User: A histidine sits on a strand at this site, near a helix bearing both greasy and charged side chains. The target is a type II toxin-antitoxin system HicB family antitoxin from Brachyspira, possibly one domain of it, and the binder is a nanobody.

Target: MNKKFFAYIEYDKETDVYVGYIPSIAGAHTQADTLEELYIKLKEVLDLCLEEMDSDEINTIPEFVKIEEIELV

Starting nanobody: EVQLQASGGGLVQAGGSLRLSCAASGRGASRYDVAWFRQAPGKEREFVTAIDWNGRFTSYTDSVKGRFTISRDNAKNTVYLEMNSLKPEDTAVYYCATPSLGVMKLLSREGLYEYWGQGTQVTVSS

Structure prediction before any mutation:
Amino acid sequence: MNKKFFAYIEYDKETDVYVGYIPSIAGAHTQADTLEELYIKLKEVLDLCLEEMDSDEINTIPEFVKIEEIELV
Amino acid sequence: EVQLQASGGGLVQAGGSLRLSCAASGRGASRYDVAWFRQAPGKEREFVTAIDWNGRFTSYTDSVKGRFTISRDNAKNTVYLEMNSLKPEDTAVYYCATPSLGVMKLLSREGLYEYWGQGTQVTVSS
Repeated sequence: MNKKFFAYIEYDKETDVYVGYIPSIAGAHTQADTLEELYIKLKEVLDLCLEEMDSDEINTIPEFVKIEEIELV
Repeated sequence: EVQLQASGGGLVQAGGSLRLSCAASGRGASRYDVAWFRQAPGKEREFVTAIDWNGRFTSYTDSVKGRFTISRDNAKNTVYLEMNSLKPEDTAVYYCATPSLGVMKLLSREGLYEYWGQGTQVTVSS
């Protein structure tokens, strides 16, 4: 499948790891010591998630529109 | 990496209650899914319940629904298993575990759990 997904990636300072999750798929996440390792594991998470979803669930995946920076004054 | 410590087991009479704790520490211990598995003497280890990393999704095996409640306190990096209306068939060593990959629909799949705590014994007398 050629579908693209977006991951939100954070660095967790308390536990010293990178954390990634996929906002359009509930519960899809992983963590790793490096961004390269994290990307590999996020692809594996995606593969597993999509394998377990039926067509109705896939059709309900939200369409990505935009990531927006919001500045408070 | 993640280190898990299960505690709170003991001996109780049928109909009694226990609360198990699974404390997490080490690298990656802030954003993790947890499952409880149990193993009775002479039986294979079986799934009991799981909770995802933010507490929004829980899963229970049929035999414990309505009696067991899983919850988490992320400020303490601890997951709790409240066991009520205990039966002799709940007697087992209880293990908490966490997977390396977060996949909500696969929380009951034992083979995806990479990190395991030491077990805590629960004994329910008739």

How should I read the results?

Advisor: None of these binders has been made or assayed; structures and outcomes alike are predictions. Numbering is sequential along each chain. Each mutant is compared with the parent, the best design so far.

User: Would G26A, D33N and S100I together be a step backward?

Advisor: Yes, predicted binding worsens greatly. In the parent, binder Gly26 grazes target Thr15, binder Asp33 hydrogen-bonds to target His29, and the backbone of binder Ser100 bonds to target Thr30. The mutant has no reliable pose, and no single substitution can be blamed.

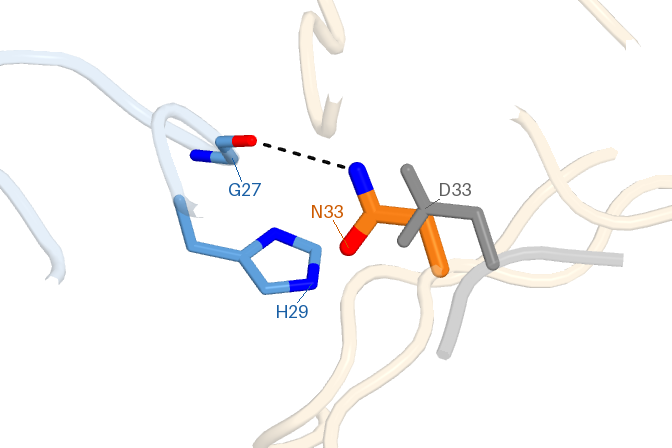
D33N near target Gly27 and His29, with the old side chain gray, the new one orange and target residues blue. Throughout, dashed lines are the polar contacts of just the one model drawn; the text goes by what most predictions agree on, which may be fewer bonds.

User: How does L106F fare against the parent?

Advisor: It is predicted to fare worse. Binder Leu106, in CDR3, rests against Leu48 and Glu52 of the target helix. Phenylalanine yields no dependable pose; perhaps its rigid ring fits poorly there.

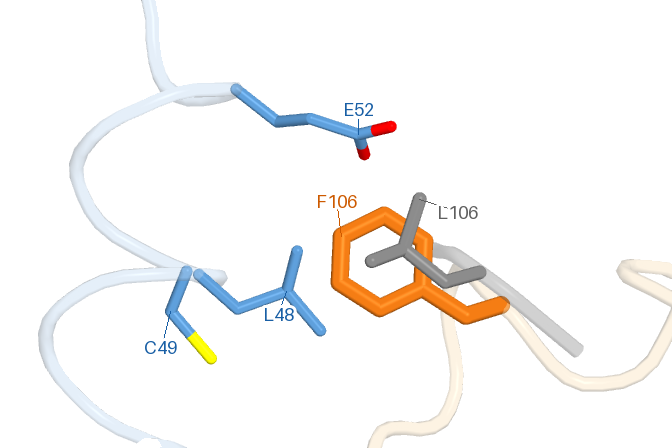
L106F with target Leu48, Cys49 and Glu52.

User: Is combining W53Y, S100T and G102I bad news?

Advisor: Yes, predicted binding suffers badly. Binder Trp53 normally lies against target Tyr21 and His29, while the backbones of binder Ser100 and Gly102 bond to target Thr30 and His29. Branched side chains might disturb that pairing, but the model cannot place this mutant confidently, and the effects are inseparable.

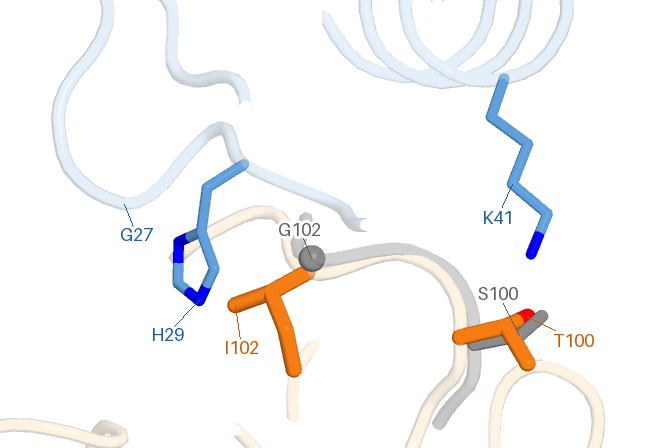
G102I and S100T with target Gly27, His29 and Lys41.

User: Do Y32D, S100R and L112F strengthen the hold?

Advisor: Yes, they strengthen predicted binding, and this mutant becomes the parent. Binder Tyr32 has no steady contact, whereas Asp32 hydrogen-bonds to target Gln31. Binder Arg100 keeps the backbone bond to target Thr30 and adds a salt bridge to target Glu44, despite the like charge of target Lys41 nearby. Binder Phe112 brushes target Leu48, where leucine has no lasting contact. The new polar links plausibly help, though neither is tested alone.

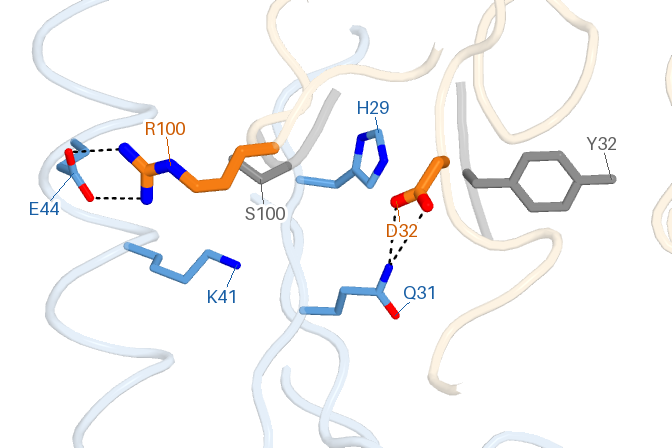
S100R and Y32D with target His29, Gln31, Lys41 and Glu44.

User: Would W53I set the binder back?

Advisor: Yes, modelled binding worsens. Binder Trp53, in CDR2, now covers target Val19, Tyr21 and His29. Isoleucine reaches Tyr21 and His29 but loses Val19, suggesting that this patch suits a broad ring.

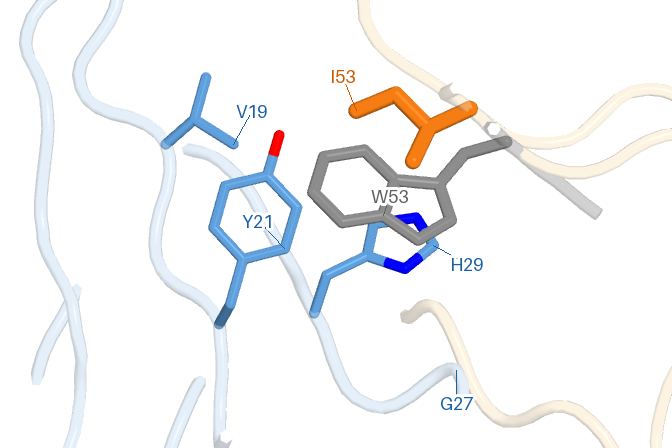
W53I with target Val19, Tyr21, Gly27 and His29.

User: How does R27K compare?

Advisor: It fares better in the prediction and is carried forward. Binder Arg27, in CDR1, forms a salt bridge with target Asp33. Lysine keeps it and also nestles against target Asp16, Val17 and Asp33. Its slimmer tip may settle more easily into this acidic corner.

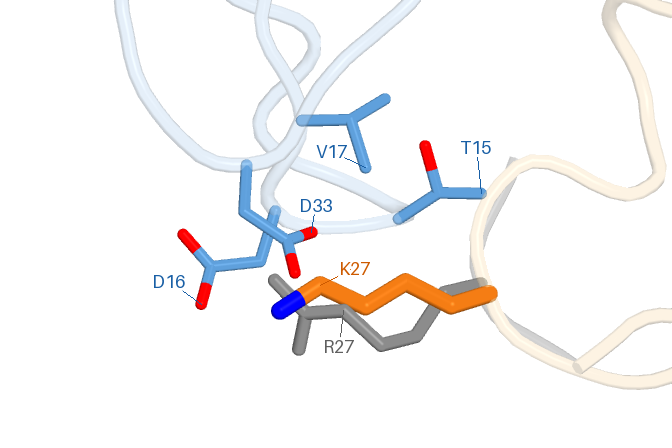
R27K with target Thr15, Asp16, Val17 and Asp33.

User: Does V103I spell trouble?

Advisor: No, it is computed to be about neutral, so the parent stays. Either side chain at binder position 103 contacts Val45, Leu48 and Cys49 on the target helix, so the extra carbon finds no new partner. CDR1 hydrogen bonds reshuffle without apparent net benefit.

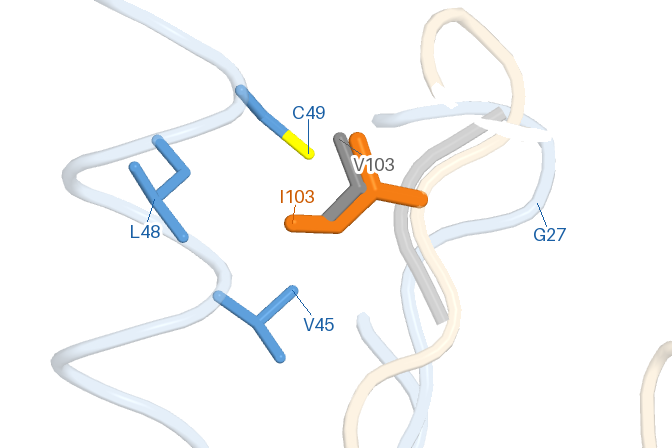
V103I with target Gly27, Val45, Leu48 and Cys49.

User: Does G102W tighten the grip?

Advisor: No, predicted binding gets weaker. Tryptophan preserves binder Gly102's backbone bond to target His29 and leans on target Gly27 and His29. However, binder Trp53 loses its packing against His29, so the added ring may crowd an existing contact.

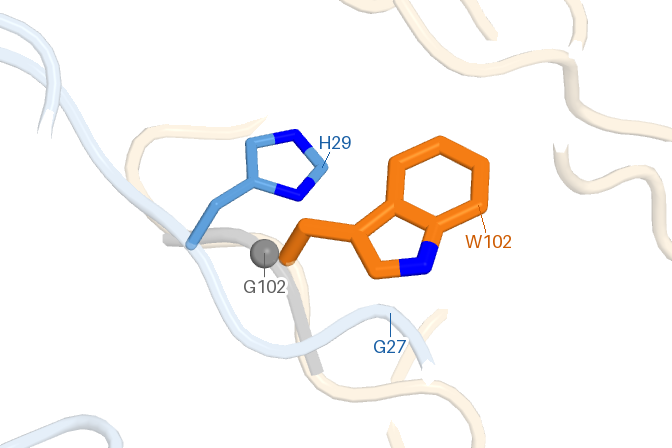
G102W with target Gly27 and His29.

User: Would G102R be a step backward?

Advisor: Yes, a large one in the prediction. Binder Gly102 pairs backbone to backbone with target His29, while arginine gives no trustworthy pose. Together with the tryptophan result, this suggests little room for a side chain there.

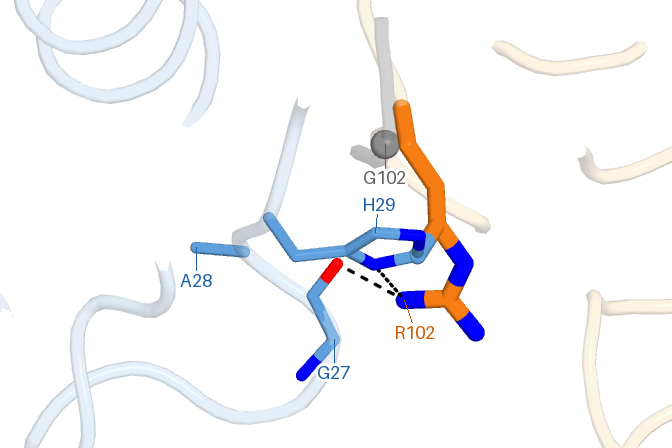
G102R with target Gly27, Ala28 and His29.

User: How does the mutant with K27I, R31E and L101N fare?

Advisor: It is predicted to fare far worse. In the parent, binder Lys27 bridges to target Asp33, binder Arg31 bridges to target Asp12 and touches Val19, and binder Leu101 lies along target Lys41, Glu44 and Val45. No convincing pose remains. Losing positive charge beside acids and making a greasy contact polar could each contribute.

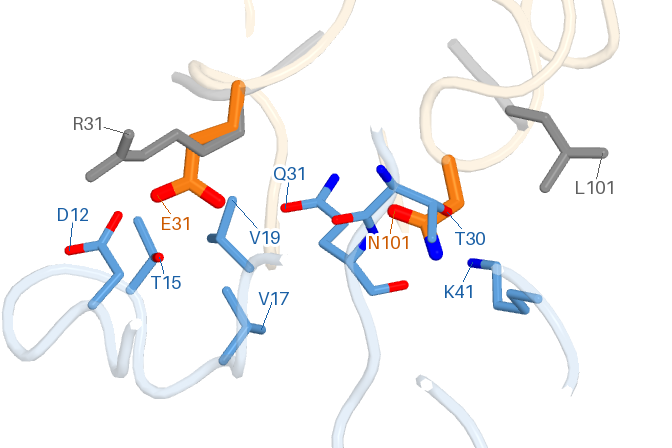
L101N and R31E, laid onto the parent's pose, with target Asp12, Thr15, Val17, Val19, Thr30, Gln31 and Lys41.

User: Is M104P bad news for binding?

Advisor: No, good news: predicted binding rises, making this the new parent. Binder Met104 touches target Ala26, whereas proline sits against target Gly27. Binder Arg56 takes up the Ala26 contact, and the hydrogen bond to target His29 passes from binder Asp33 to Asp32. Proline restricts the backbone and may steady CDR3 in a useful shape.

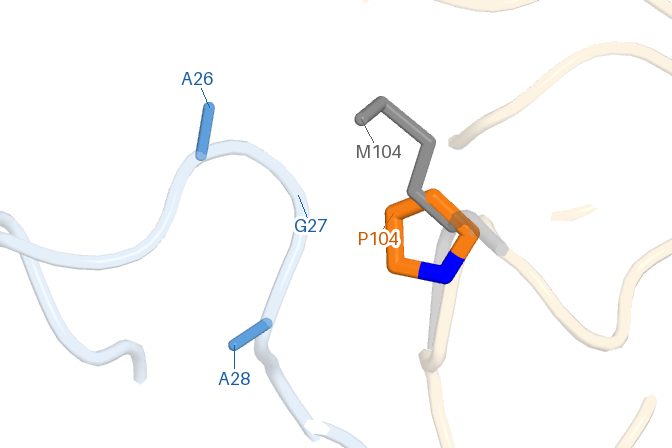
M104P with target Ala26, Gly27 and Ala28.

User: Do G28F, S30E and P104R strengthen binding?

Advisor: No, it is expected to weaken. Binder Phe28 gains packing against target Val17, Gln31 and Ala32 but loses glycine's backbone bond to target Thr15. Binder Glu30 gives up serine's hydrogen bond to target Gln31 and sits near the target's acidic Asp12 and Glu14. Binder Arg104 touches target Ala26 instead of Gly27. Charge repulsion is a plausible cost, though it is not isolated.

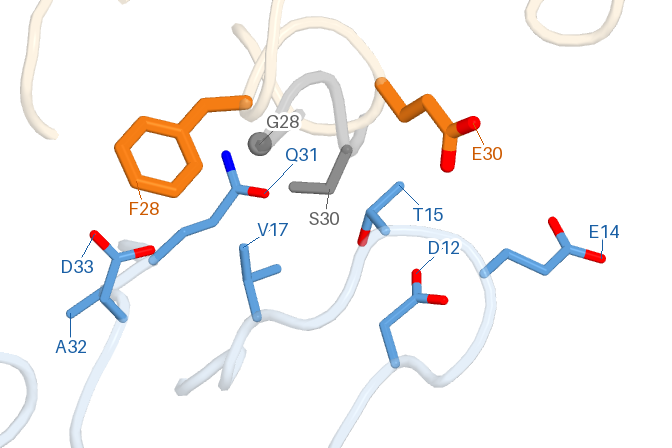
G28F and S30E with target Asp12, Glu14, Thr15, Val17, Gln31, Ala32 and Asp33.

User: Would F112L be a step backward?

Advisor: No, a predicted step forward, and the starting leucine returns to the parent. Both side chains only skim target Leu48, so local contacts do not explain the gain. Elsewhere, binder Ser30 acquires hydrogen bonds to target Asp12 and Thr15. The earlier triple mutant therefore probably owes its improvement to Y32D, S100R or both.

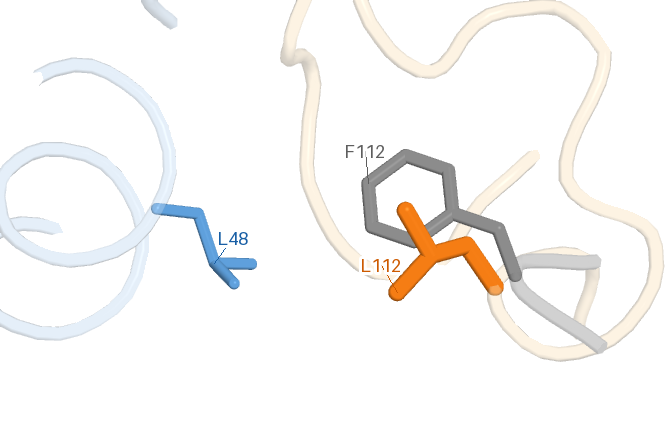
F112L with target Leu48.

User: How does L106E fare?

Advisor: It fares worse in the model. Binder Leu106 contacts target Leu48 and Glu52. Glutamate loses Leu48 and brings its negative charge up against Glu52, probably trading a hydrophobic contact for repulsion.

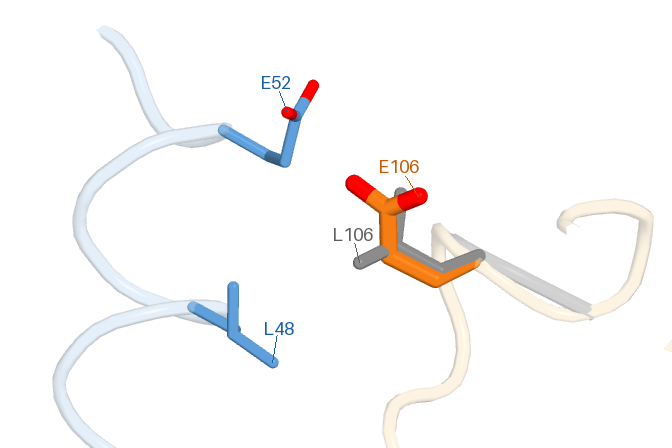
L106E with target Leu48 and Glu52.

User: Is L106P bad news?

Advisor: Yes, predicted binding suffers greatly. Binder Leu106's packing against target Leu48 and Glu52 disappears, with proline making no stable target contact. CDR1 also loses hydrogen bonds to target Thr15 and His29. Proline may be too short here, or may bend the loop unfavorably.

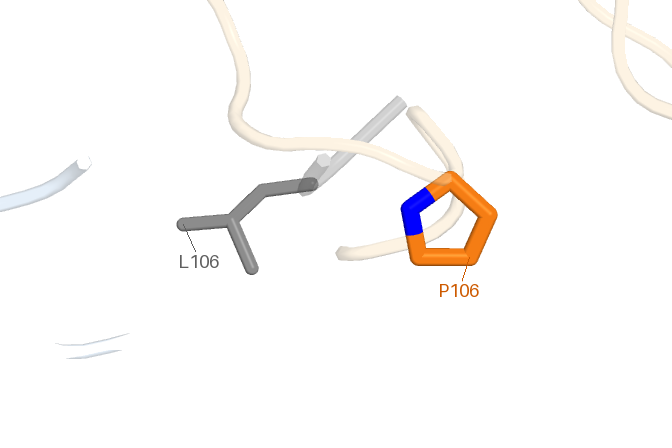
L106P, with the parent laid onto the new pose and no target residue close enough to be drawn.

User: Does D33Y strengthen the hold?

Advisor: No, computed binding gets much weaker. Binder Asp33 by now only grazes target His29. Tyrosine presses against target Gly27 and His29 and hydrogen-bonds to the Gly27 backbone. Yet binder Asp32 loses its bond to His29, and binder Ser30 its bonds to target Asp12 and Thr15. The ring seems to make its contacts at its neighbors' expense.

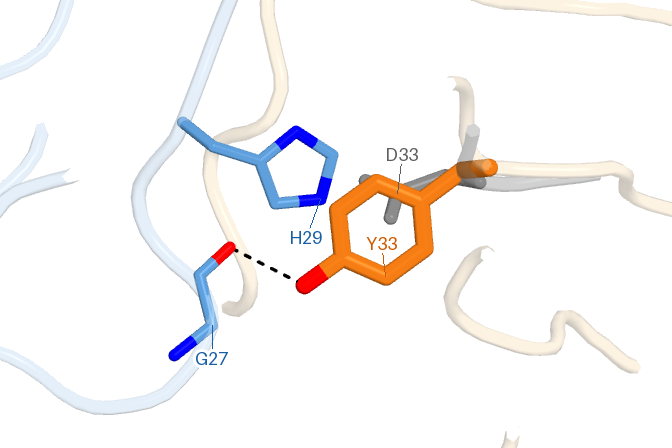
D33Y with target Gly27 and His29.

User: Would L106H be a step backward?

Advisor: Yes, predicted binding worsens sharply. Like binder Leu106, histidine contacts target Leu48 and Glu52, so the list of partners does not explain the drop. CDR1 bonds to target Thr15 and His29 vanish, although binder Arg31 gains salt bridges. Since phenylalanine also fares worse, both leucine's shape and its hydrophobicity may matter.

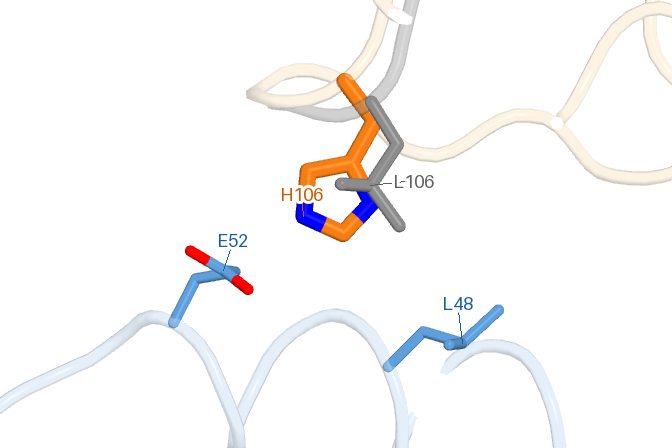
L106H with target Leu48 and Glu52.

User: Which design is best overall?

Advisor: The one carrying R27K, Y32D, S100R and M104P. It is predicted to bind far better than the starting nanobody, with a confidently modelled interface.

Final nanobody: EVQLQASGGGLVQAGGSLRLSCAASGKGASRDDVAWFRQAPGKEREFVTAIDWNGRFTSYTDSVKGRFTISRDNAKNTVYLEMNSLKPEDTAVYYCATPRLGVPKLLSREGLYEYWGQGTQVTVSS

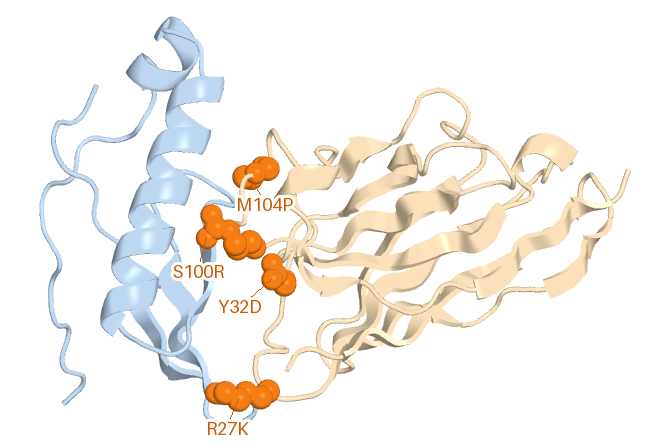
The whole final complex, with the target pale blue, the binder pale orange and side chains that differ from the start as orange spheres.

User: What does this target want from a binder?

Advisor: The predictions favor close backbone pairing with the target strand at His29 and Thr30, with glycine at binder position 102. Beside it, they favor a broad aromatic, binder Trp53, over target Val19, Tyr21 and His29, and a compact binder Pro104 against target Gly27.

Along the target helix, the favored side chains are aliphatic: binder Leu101, valine or isoleucine at 103, and especially Leu106. Positive charges meet the target's acids, with binder Lys27 at Asp16 and Asp33, Arg100 at Glu44, and Lys105 at Glu57. Small binder residues Gly28, Ser30 and Asp32 supply hydrogen bonds, though their individual value, like that of Leu101, Arg100 and Lys105, is not isolated.

The predictions disfavor bulk at binder positions 33 and 102, phenylalanine at 112, a ring, proline or acid at 106, and probably acids facing target Asp12 and Glu14. Added contacts appear to help only when the surrounding interface stays in place.